# Binding the tryptophan face of a PemK-like protein

A tryptophan on a β-strand is the landmark of this site on a PemK-like protein from Oxalobacteraceae. Its broad indole ring lies among loops and positively charged side chains. Our starting design is a 73-residue minibinder that presents two helices to this surface.

Target sequence: MKMTNPALAMGDILRAWTPFDGHPNVAGPKFRPVIFLGETVINGVTHWVVAYGTTRMQAGKESKSGTDFIIRCTNDSSMVMNSDTRFDFSKLFAIPATTEFFSANKRSTLARIAKIPQQDLPQAAACMAAAKVGQALGRLGVRL

Starting binder sequence: DEERERRRARRERIKKAIKQDREKVRRLIRRLRELKAAGASPEEIRKAREKLRNAIKDLVEAIRSLREFMAAA

The two are predicted to dock like this:
């Protein structure tokens, strides 16, 4: 079933059943934070282009490329993130905008949408620039 | 009917992920104890602790995912 949310904005934080590597059409077993970057159509199907969030931290490696964006969950009241989360803007994924991937409860509207905290916006912009997100979105057919 | 089968399959995938993550946590606890008993270097012990911490985070994430899935029923 297609998601029917109003237009999302770049930087909106959602949750998704992220697919396994090599299985892009199969929702994975973990409902993870993702950062929405844009929308595209692939083979007639609307896809949301996202960066996946992970709670795994690799000391010293998260900052080497400058493309890892970390949101600290010290006072986060958002229901989207429960722990410090790392997003790698160098790896973007186009996921079908369907309830299979973006809904825990089969509803066609998102239950929770968060924003990047204002204090983290400069780092997010720097990481997106370092990862050349605009060029990657162009290659995926996303219009800004 | 097909939707019920898909939902059951997803629940089983989540439970399998929990089982796998729990087994990984147990294995890494044993690994850490073995390294300490063998007198491993502080760096080896530090790396093993980081792997264990990450595995615990993976397990917590899987358990929360099951909770989210079941609450949606």
């Amino acid at each position: 079933m297609k998601m029917t949310n109003p237009a999302l904005a770049m930087g909106d934080i959602l949750r998704a059943w992220t697919p396994f590597d090599g299985h892009p059409n199969v929702a994975g077993p973990k409902f993870r934070p993702v950062i929405f970057l844009g929308e595209t159509v692939i083979n007639g199907v609307t896809h949301w282009v996202v960066a996946y969030g992970t709670t795994r931290m690799q000391a010293g490696k998260e900052s080497k490329s400058g493309t890892d964006f970390i949101i600290r969950c010290t006072n986060d009241s958002s229901m989207v993130m429960n722990s410090d989360t790392r997003f790698d803007f160098s790896k973007l994924f186009a996921i079908p905008a369907t309830t299979e991937f973006f809904s825990a409860n089969k509803r066609s509207t998102l239950a929770r949408i968060a924003k990047i905290p204002q204090q983290d916006l400069p780092q997010a912009a720097a990481c997106m620039a370092a990862a050349k997100v605009g060029q990657a979105l162009g290659r995926l057919g996303v219009r800004l | 009917d097909e939707e019920r089968e898909r939902r059951r399959a997803r629940r089983e995938r989540i439970k399998k992920a929990i089982k796998q993550d729990r087994e990984k946590v147990r294995r890494l606890i044993r690994r850490l104890r073995e390294l300490k008993a063998a007198g491993a270097s502080p760096e080896e012990i530090r790396k093993a602790r980081e792997k264990l911490r990450n595995a615990i985070k993976d397990l917590v994430e899987a358990i929360r995912s099951l909770r989210e899935f079941m609450a949606a029923a």

All structures and changes in binding here come from computation, not experiment.

At the start, binder R10 and I14 on helix 1 and S65 and F69 on helix 2 surround that tryptophan, target W17. Nearby, binder D21, D58 and E61 form salt bridges with target K30, R56 and R32, respectively. Every mutation is in the binder, and each mutant is compared with the reference, the best design so far.

## Around the target's tryptophan

With R10H and S65Y together, the mutant likely ranks far below the reference as a binder. In the reference, binder R10 lies against target W17 and hydrogen-bonds to the backbone of target E100. Binder S65 nestles against target W17 and K30 and hydrogen-bonds to the backbone of target F31. The mutant cannot be placed reliably on the target, so its contacts are unknown, and the pair is dropped.

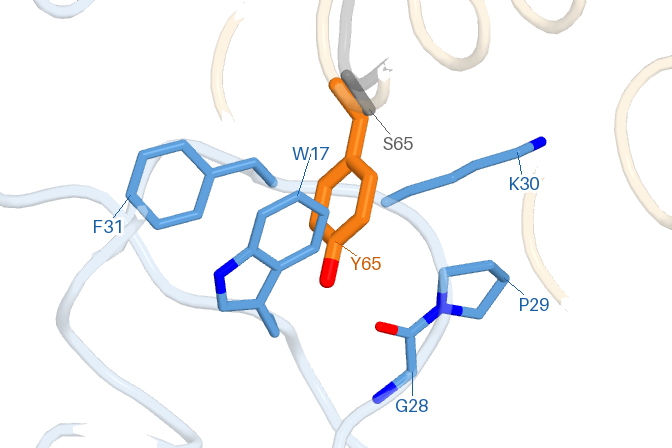
S65Y, with the mutant laid onto the earlier design's pose, shows the old side chain in gray, the new in orange and target W17, G28, P29, K30 and F31 in blue. Each close-up shows one of several predicted models, with close polar atoms joined by dashes; the description keeps to bonds found in a majority of the models.

In the mutant with R10H alone, the predicted bond with the target is far stronger than in the reference. The histidine stays against target W17 but hydrogen-bonds to the backbone of target G28 instead of E100. Binder R13 gains contact with target V26 and a hydrogen bond to the backbone of target A27, while binder E68 loses its salt bridge to target R112.

The compact imidazole plausibly lets helix 1 settle against this target loop. The result also implicates S65Y in the previous loss, perhaps because tyrosine cannot fit the serine's space. The R10H mutant becomes the reference.

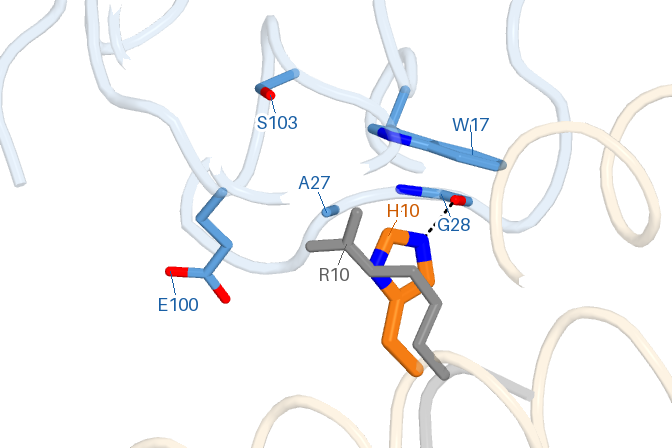
R10H is shown with target W17, A27, G28, E100 and S103.

## Along helix 2 to the C-terminus

Under N54D, the computed affinity hardly moves. Binder N54 only grazes target R56 in this reference, whereas aspartate rests against it. A negative charge beside arginine looks attractive, but the cost of shedding water may offset it. Asparagine stays.

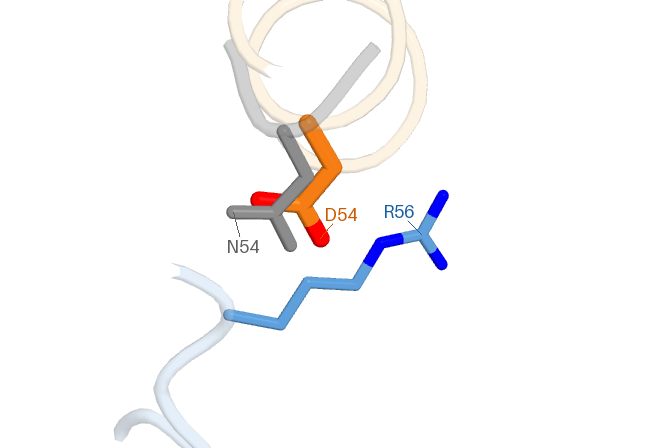
N54D is shown beside target R56.

As for A73L, the binder is expected to bind about as well as before. Its terminal alanine brushes target R107, and leucine finds no lasting partner, so the added hydrophobic surface seems to go unused. The reference stands.

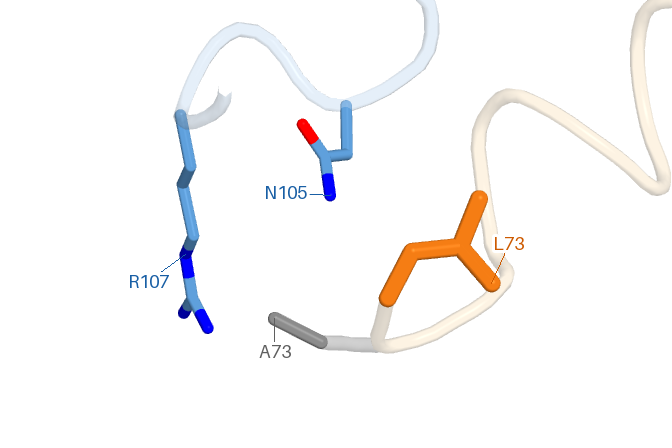
A73L is shown with target N105 and R107.

The A73V mutant is predicted to bind about as strongly as the reference. Valine, like alanine, just reaches target R107, suggesting that this chain end contributes little. Alanine stays.

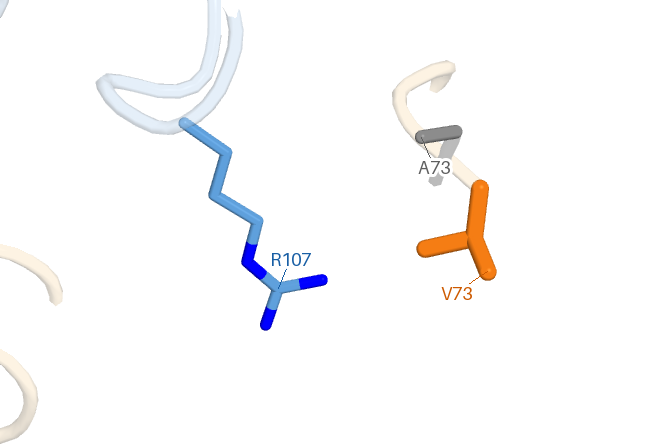
A73V is shown near target R107.

## The tryptophan and its flanking loops

With F69L, the mutant likely ranks below the reference as a binder. Both side chains lie against target W17, and the mutant even adds a salt bridge from binder R6 to target E100. A flat aromatic ring probably complements the indole better than branched leucine does. F69 is retained.

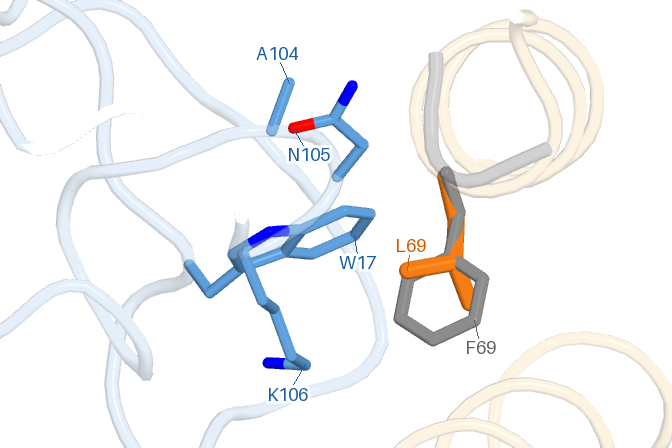
F69L is shown with target W17, A104, N105 and K106.

In the R7K mutant, modelled binding is about as strong as in the reference. Arginine leans on target K106, while lysine only skims target N105. The charge is preserved and the lost contact appears to matter little. The mutation is not kept.

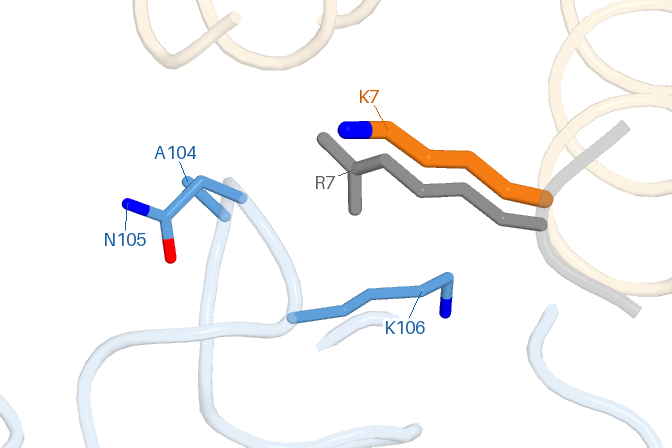
R7K is shown with target A104, N105 and K106.

Under A17W and A73W together, predicted affinity falls sharply. Binder A17 sits against target P29, and its bulky replacement also reaches target F20 and K30. At binder position 73, tryptophan loses the faint contact with target R107. Since that position has tolerated other substitutions, crowding at binder position 17 is the likelier cause, though it is not tested alone. Both are discarded.

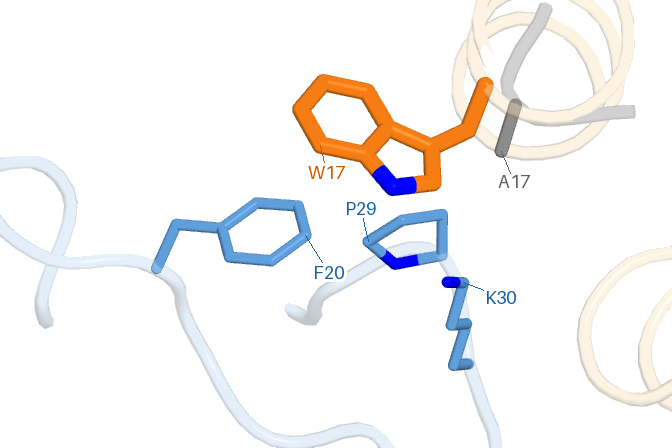
A17W is shown with target F20, P29 and K30.

As for I14Q with E50R, the binder is predicted to bind much worse. Glutamine still meets target W17 and P29, but puts a polar amide where isoleucine offers hydrocarbon. Binder E50 lightly touches target M57, whereas arginine holds no contact and adds positive charge near a basic site. Either change could contribute, and neither is kept.

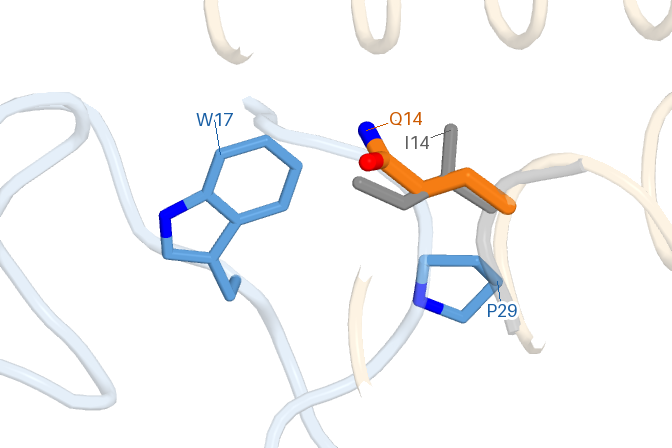
I14Q is shown with target W17 and P29.

## The basic patch and its surroundings

The mutant combining V25L and R64F is predicted to bind more strongly than the reference. Binder position 64 trades contact with target N82 for packing against target R15. Binder E61 gains a salt bridge to target K30, and binder E68 loses its bridge to target R15.

An aromatic ring can lie favorably against arginine, and removing a positive charge may ease repulsion. Binder position 25 has no steady hold on the target before or after, but leucine could stabilize the helices, so we cannot assign the credit. Both mutations join R10H in the reference.

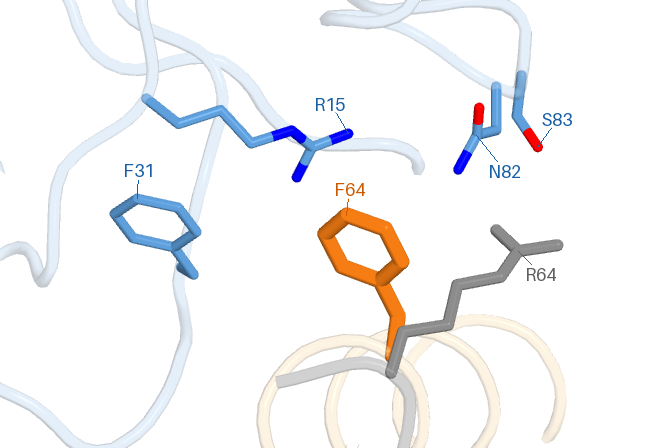
R64F is shown with target R15, F31, N82 and S83.

With N54D on this new background, the mutant likely ranks alongside the reference as a binder. Either residue rests on target R56. Binder E50 loses its hydrogen bond to the backbone of target A59, and binder A72 leaves target N105, with no evident net cost. The reference is unchanged.

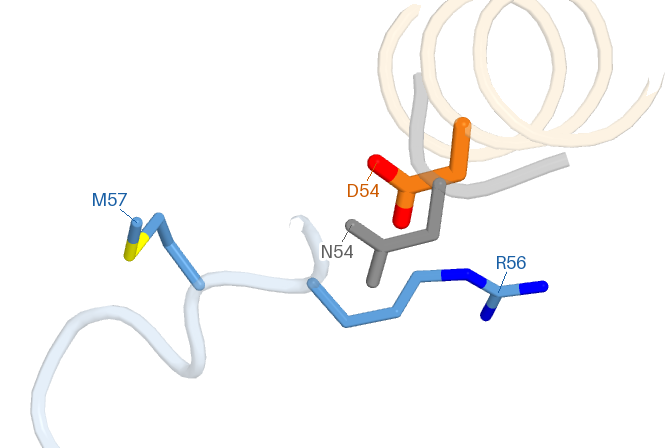
N54D is shown with target R56 and M57.

In the R7K and E61D double mutant, the computed bond with the target roughly matches that of the reference. Lysine gives up contact with target K106. The shorter aspartate loses glutamate's packing and salt bridges with target K30 and R32, and hydrogen-bonds to target T55 instead. Those bridges therefore seem replaceable. Neither mutation is kept.

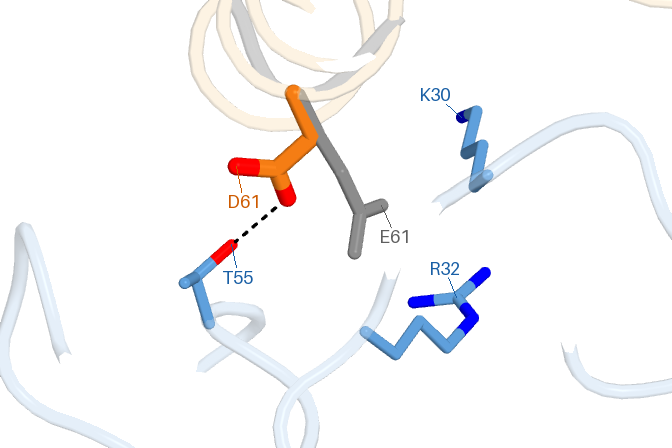
E61D is shown with target K30, R32 and T55.

Under E50N, expected affinity stays about level. A hydrogen bond to the backbone of target A59 gives way to glancing contacts with target M57, Q58 and A59. Water may readily replace such a peripheral bond. Glutamate remains.

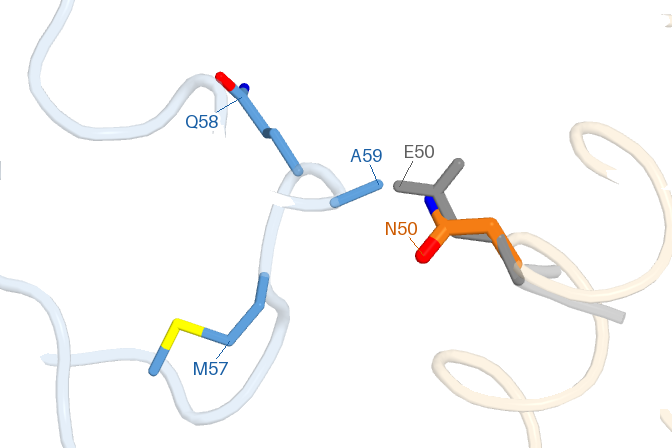
E50N is shown with target M57, Q58 and A59.

## The N-terminal part of helix 1

As for R11L, the binder ends up with much the same predicted binding. Neither side chain holds on to the target. Elsewhere, binder E61 gains a salt bridge to target R15 and contact with target T55, while leaving target K30 and no longer packing against target R32. This glutamate appears able to change partners at little cost. R11 stays.

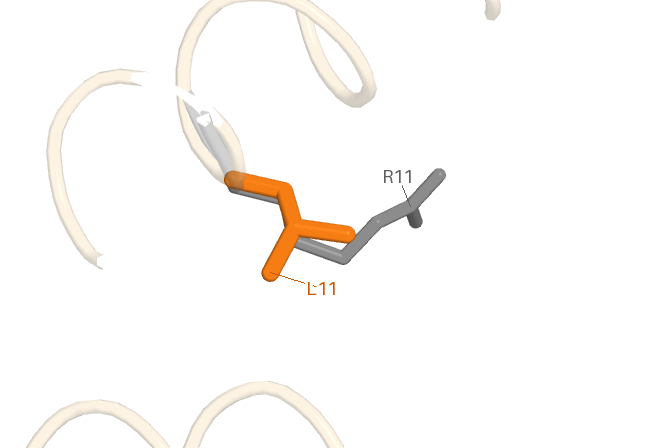
R11L is shown with no target residue close enough to draw.

The E3P mutant is modelled to bind about as strongly as the reference. Glutamate's slight contact with target K106 disappears. Proline usually disrupts helices but is often tolerated in the first turn, which may apply here. It is not adopted.

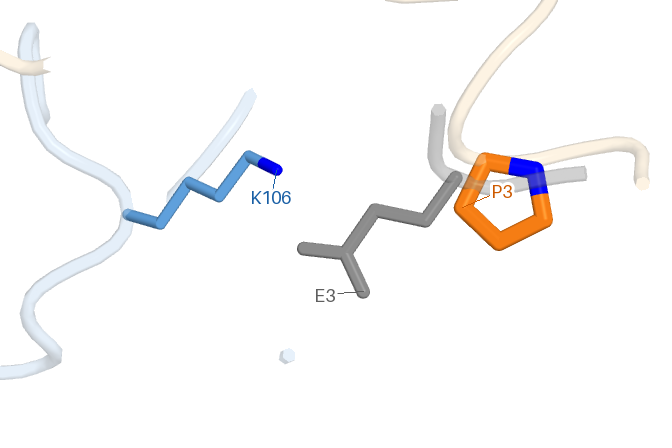
E3P is shown near target K106.

## The target's strands and the neighboring loop

With F64L and S65A, the mutant likely ranks far below the reference as a binder. Leucine loses the ring's contact with target R15. Alanine still touches target W17, but leaves target K30 and lacks the hydroxyl to bond with the backbone of target F31.

Further along helix 2, binder E50, N54 and K57 lose interactions with target A59, R56 and T55, respectively, although binder E68 gains contact with target A104. This suggests that the helix sits differently, with either mutation or both responsible. Both are dropped.

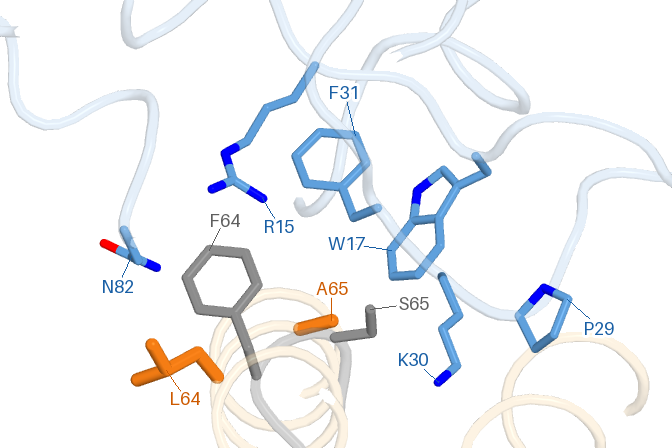
F64L and S65A are shown with target R15, W17, P29, K30, F31 and N82.

In the mutant carrying R7K as its only change, predicted binding is about as strong as in the reference. This time lysine lies against target K106 just as arginine does, so either long basic side chain seems to serve. R7 remains.

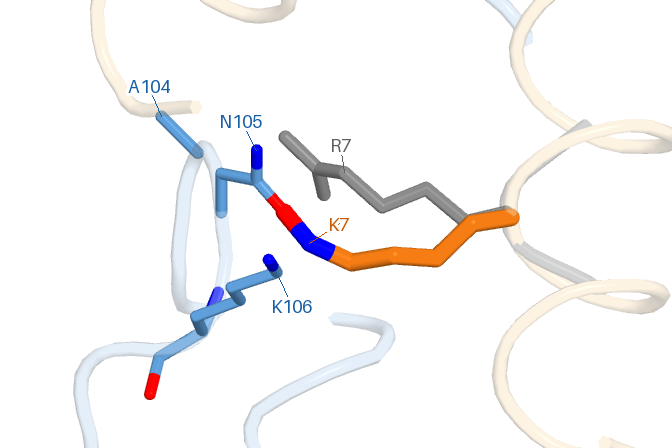
R7K is shown beside target A104, N105 and K106.

Under K15L and E68A, computed affinity is essentially unchanged. Binder position 15 makes no lasting target contact in either form. Binder E68 lies against target F31, whereas alanine merely brushes target F31 and A104. Binder E61 also loses its bridge to target K30. These contacts appear dispensable here, and the reference stands.

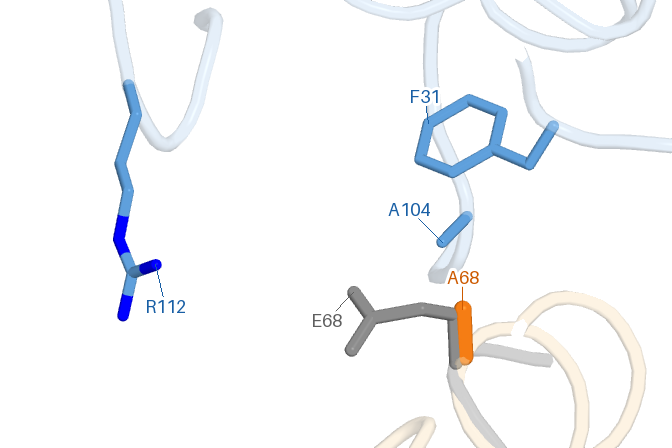
E68A is shown with target F31, A104 and R112.

As for A72L, the binder is expected to bind about as well as before. Alanine touches target N105 and leucine does not settle against the target, again suggesting a permissive helix end. The mutation is not kept.

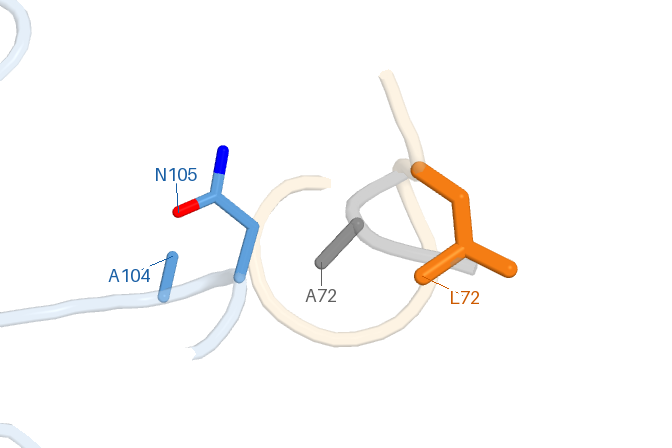
A72L is shown with target A104 and N105.

## The whole interface

The best design carries R10H, V25L and R64F. It is predicted to bind far better than the starting design, and its interface is modelled with confidence.

Final binder sequence: DEERERRRAHRERIKKAIKQDREKLRRLIRRLRELKAAGASPEEIRKAREKLRNAIKDLVEAIFSLREFMAAA

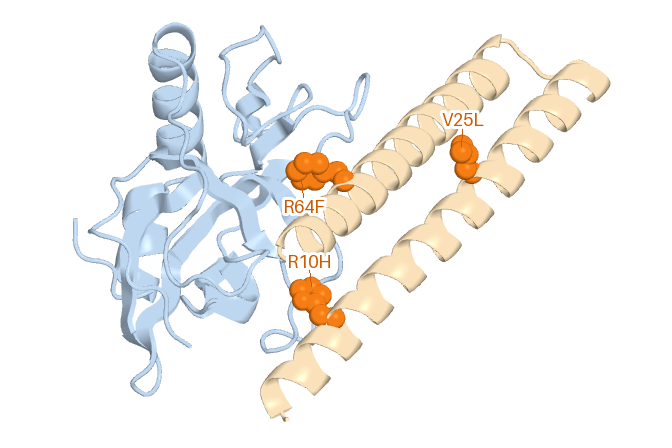
The final complex shows the target in pale blue and the binder in pale orange, with the side chains changed by R10H, V25L and R64F as orange spheres.

The predictions favor a close fit around target W17 and the target loop from V26 to K30. The clearest evidence supports histidine at binder position 10, combining ring contact with a backbone hydrogen bond, and phenylalanine over leucine at position 69. Paired mutations suggest that the binder also needs a hydrophobic residue at 14, a small one at 17 and a small hydrogen-bonding one at 65. They also favor phenylalanine at 64, facing target R15, together with leucine at 25.

Acidic binder residues complement the target's positive charges, though D21 and D58 are untested, and the changes tried at 61 and 68 make little difference. The binder's ends are similarly tolerant. The predictions argue against bulk at binder positions 17 and 65, polarity at 14, and giving up the aromatic rings at 64 and 69.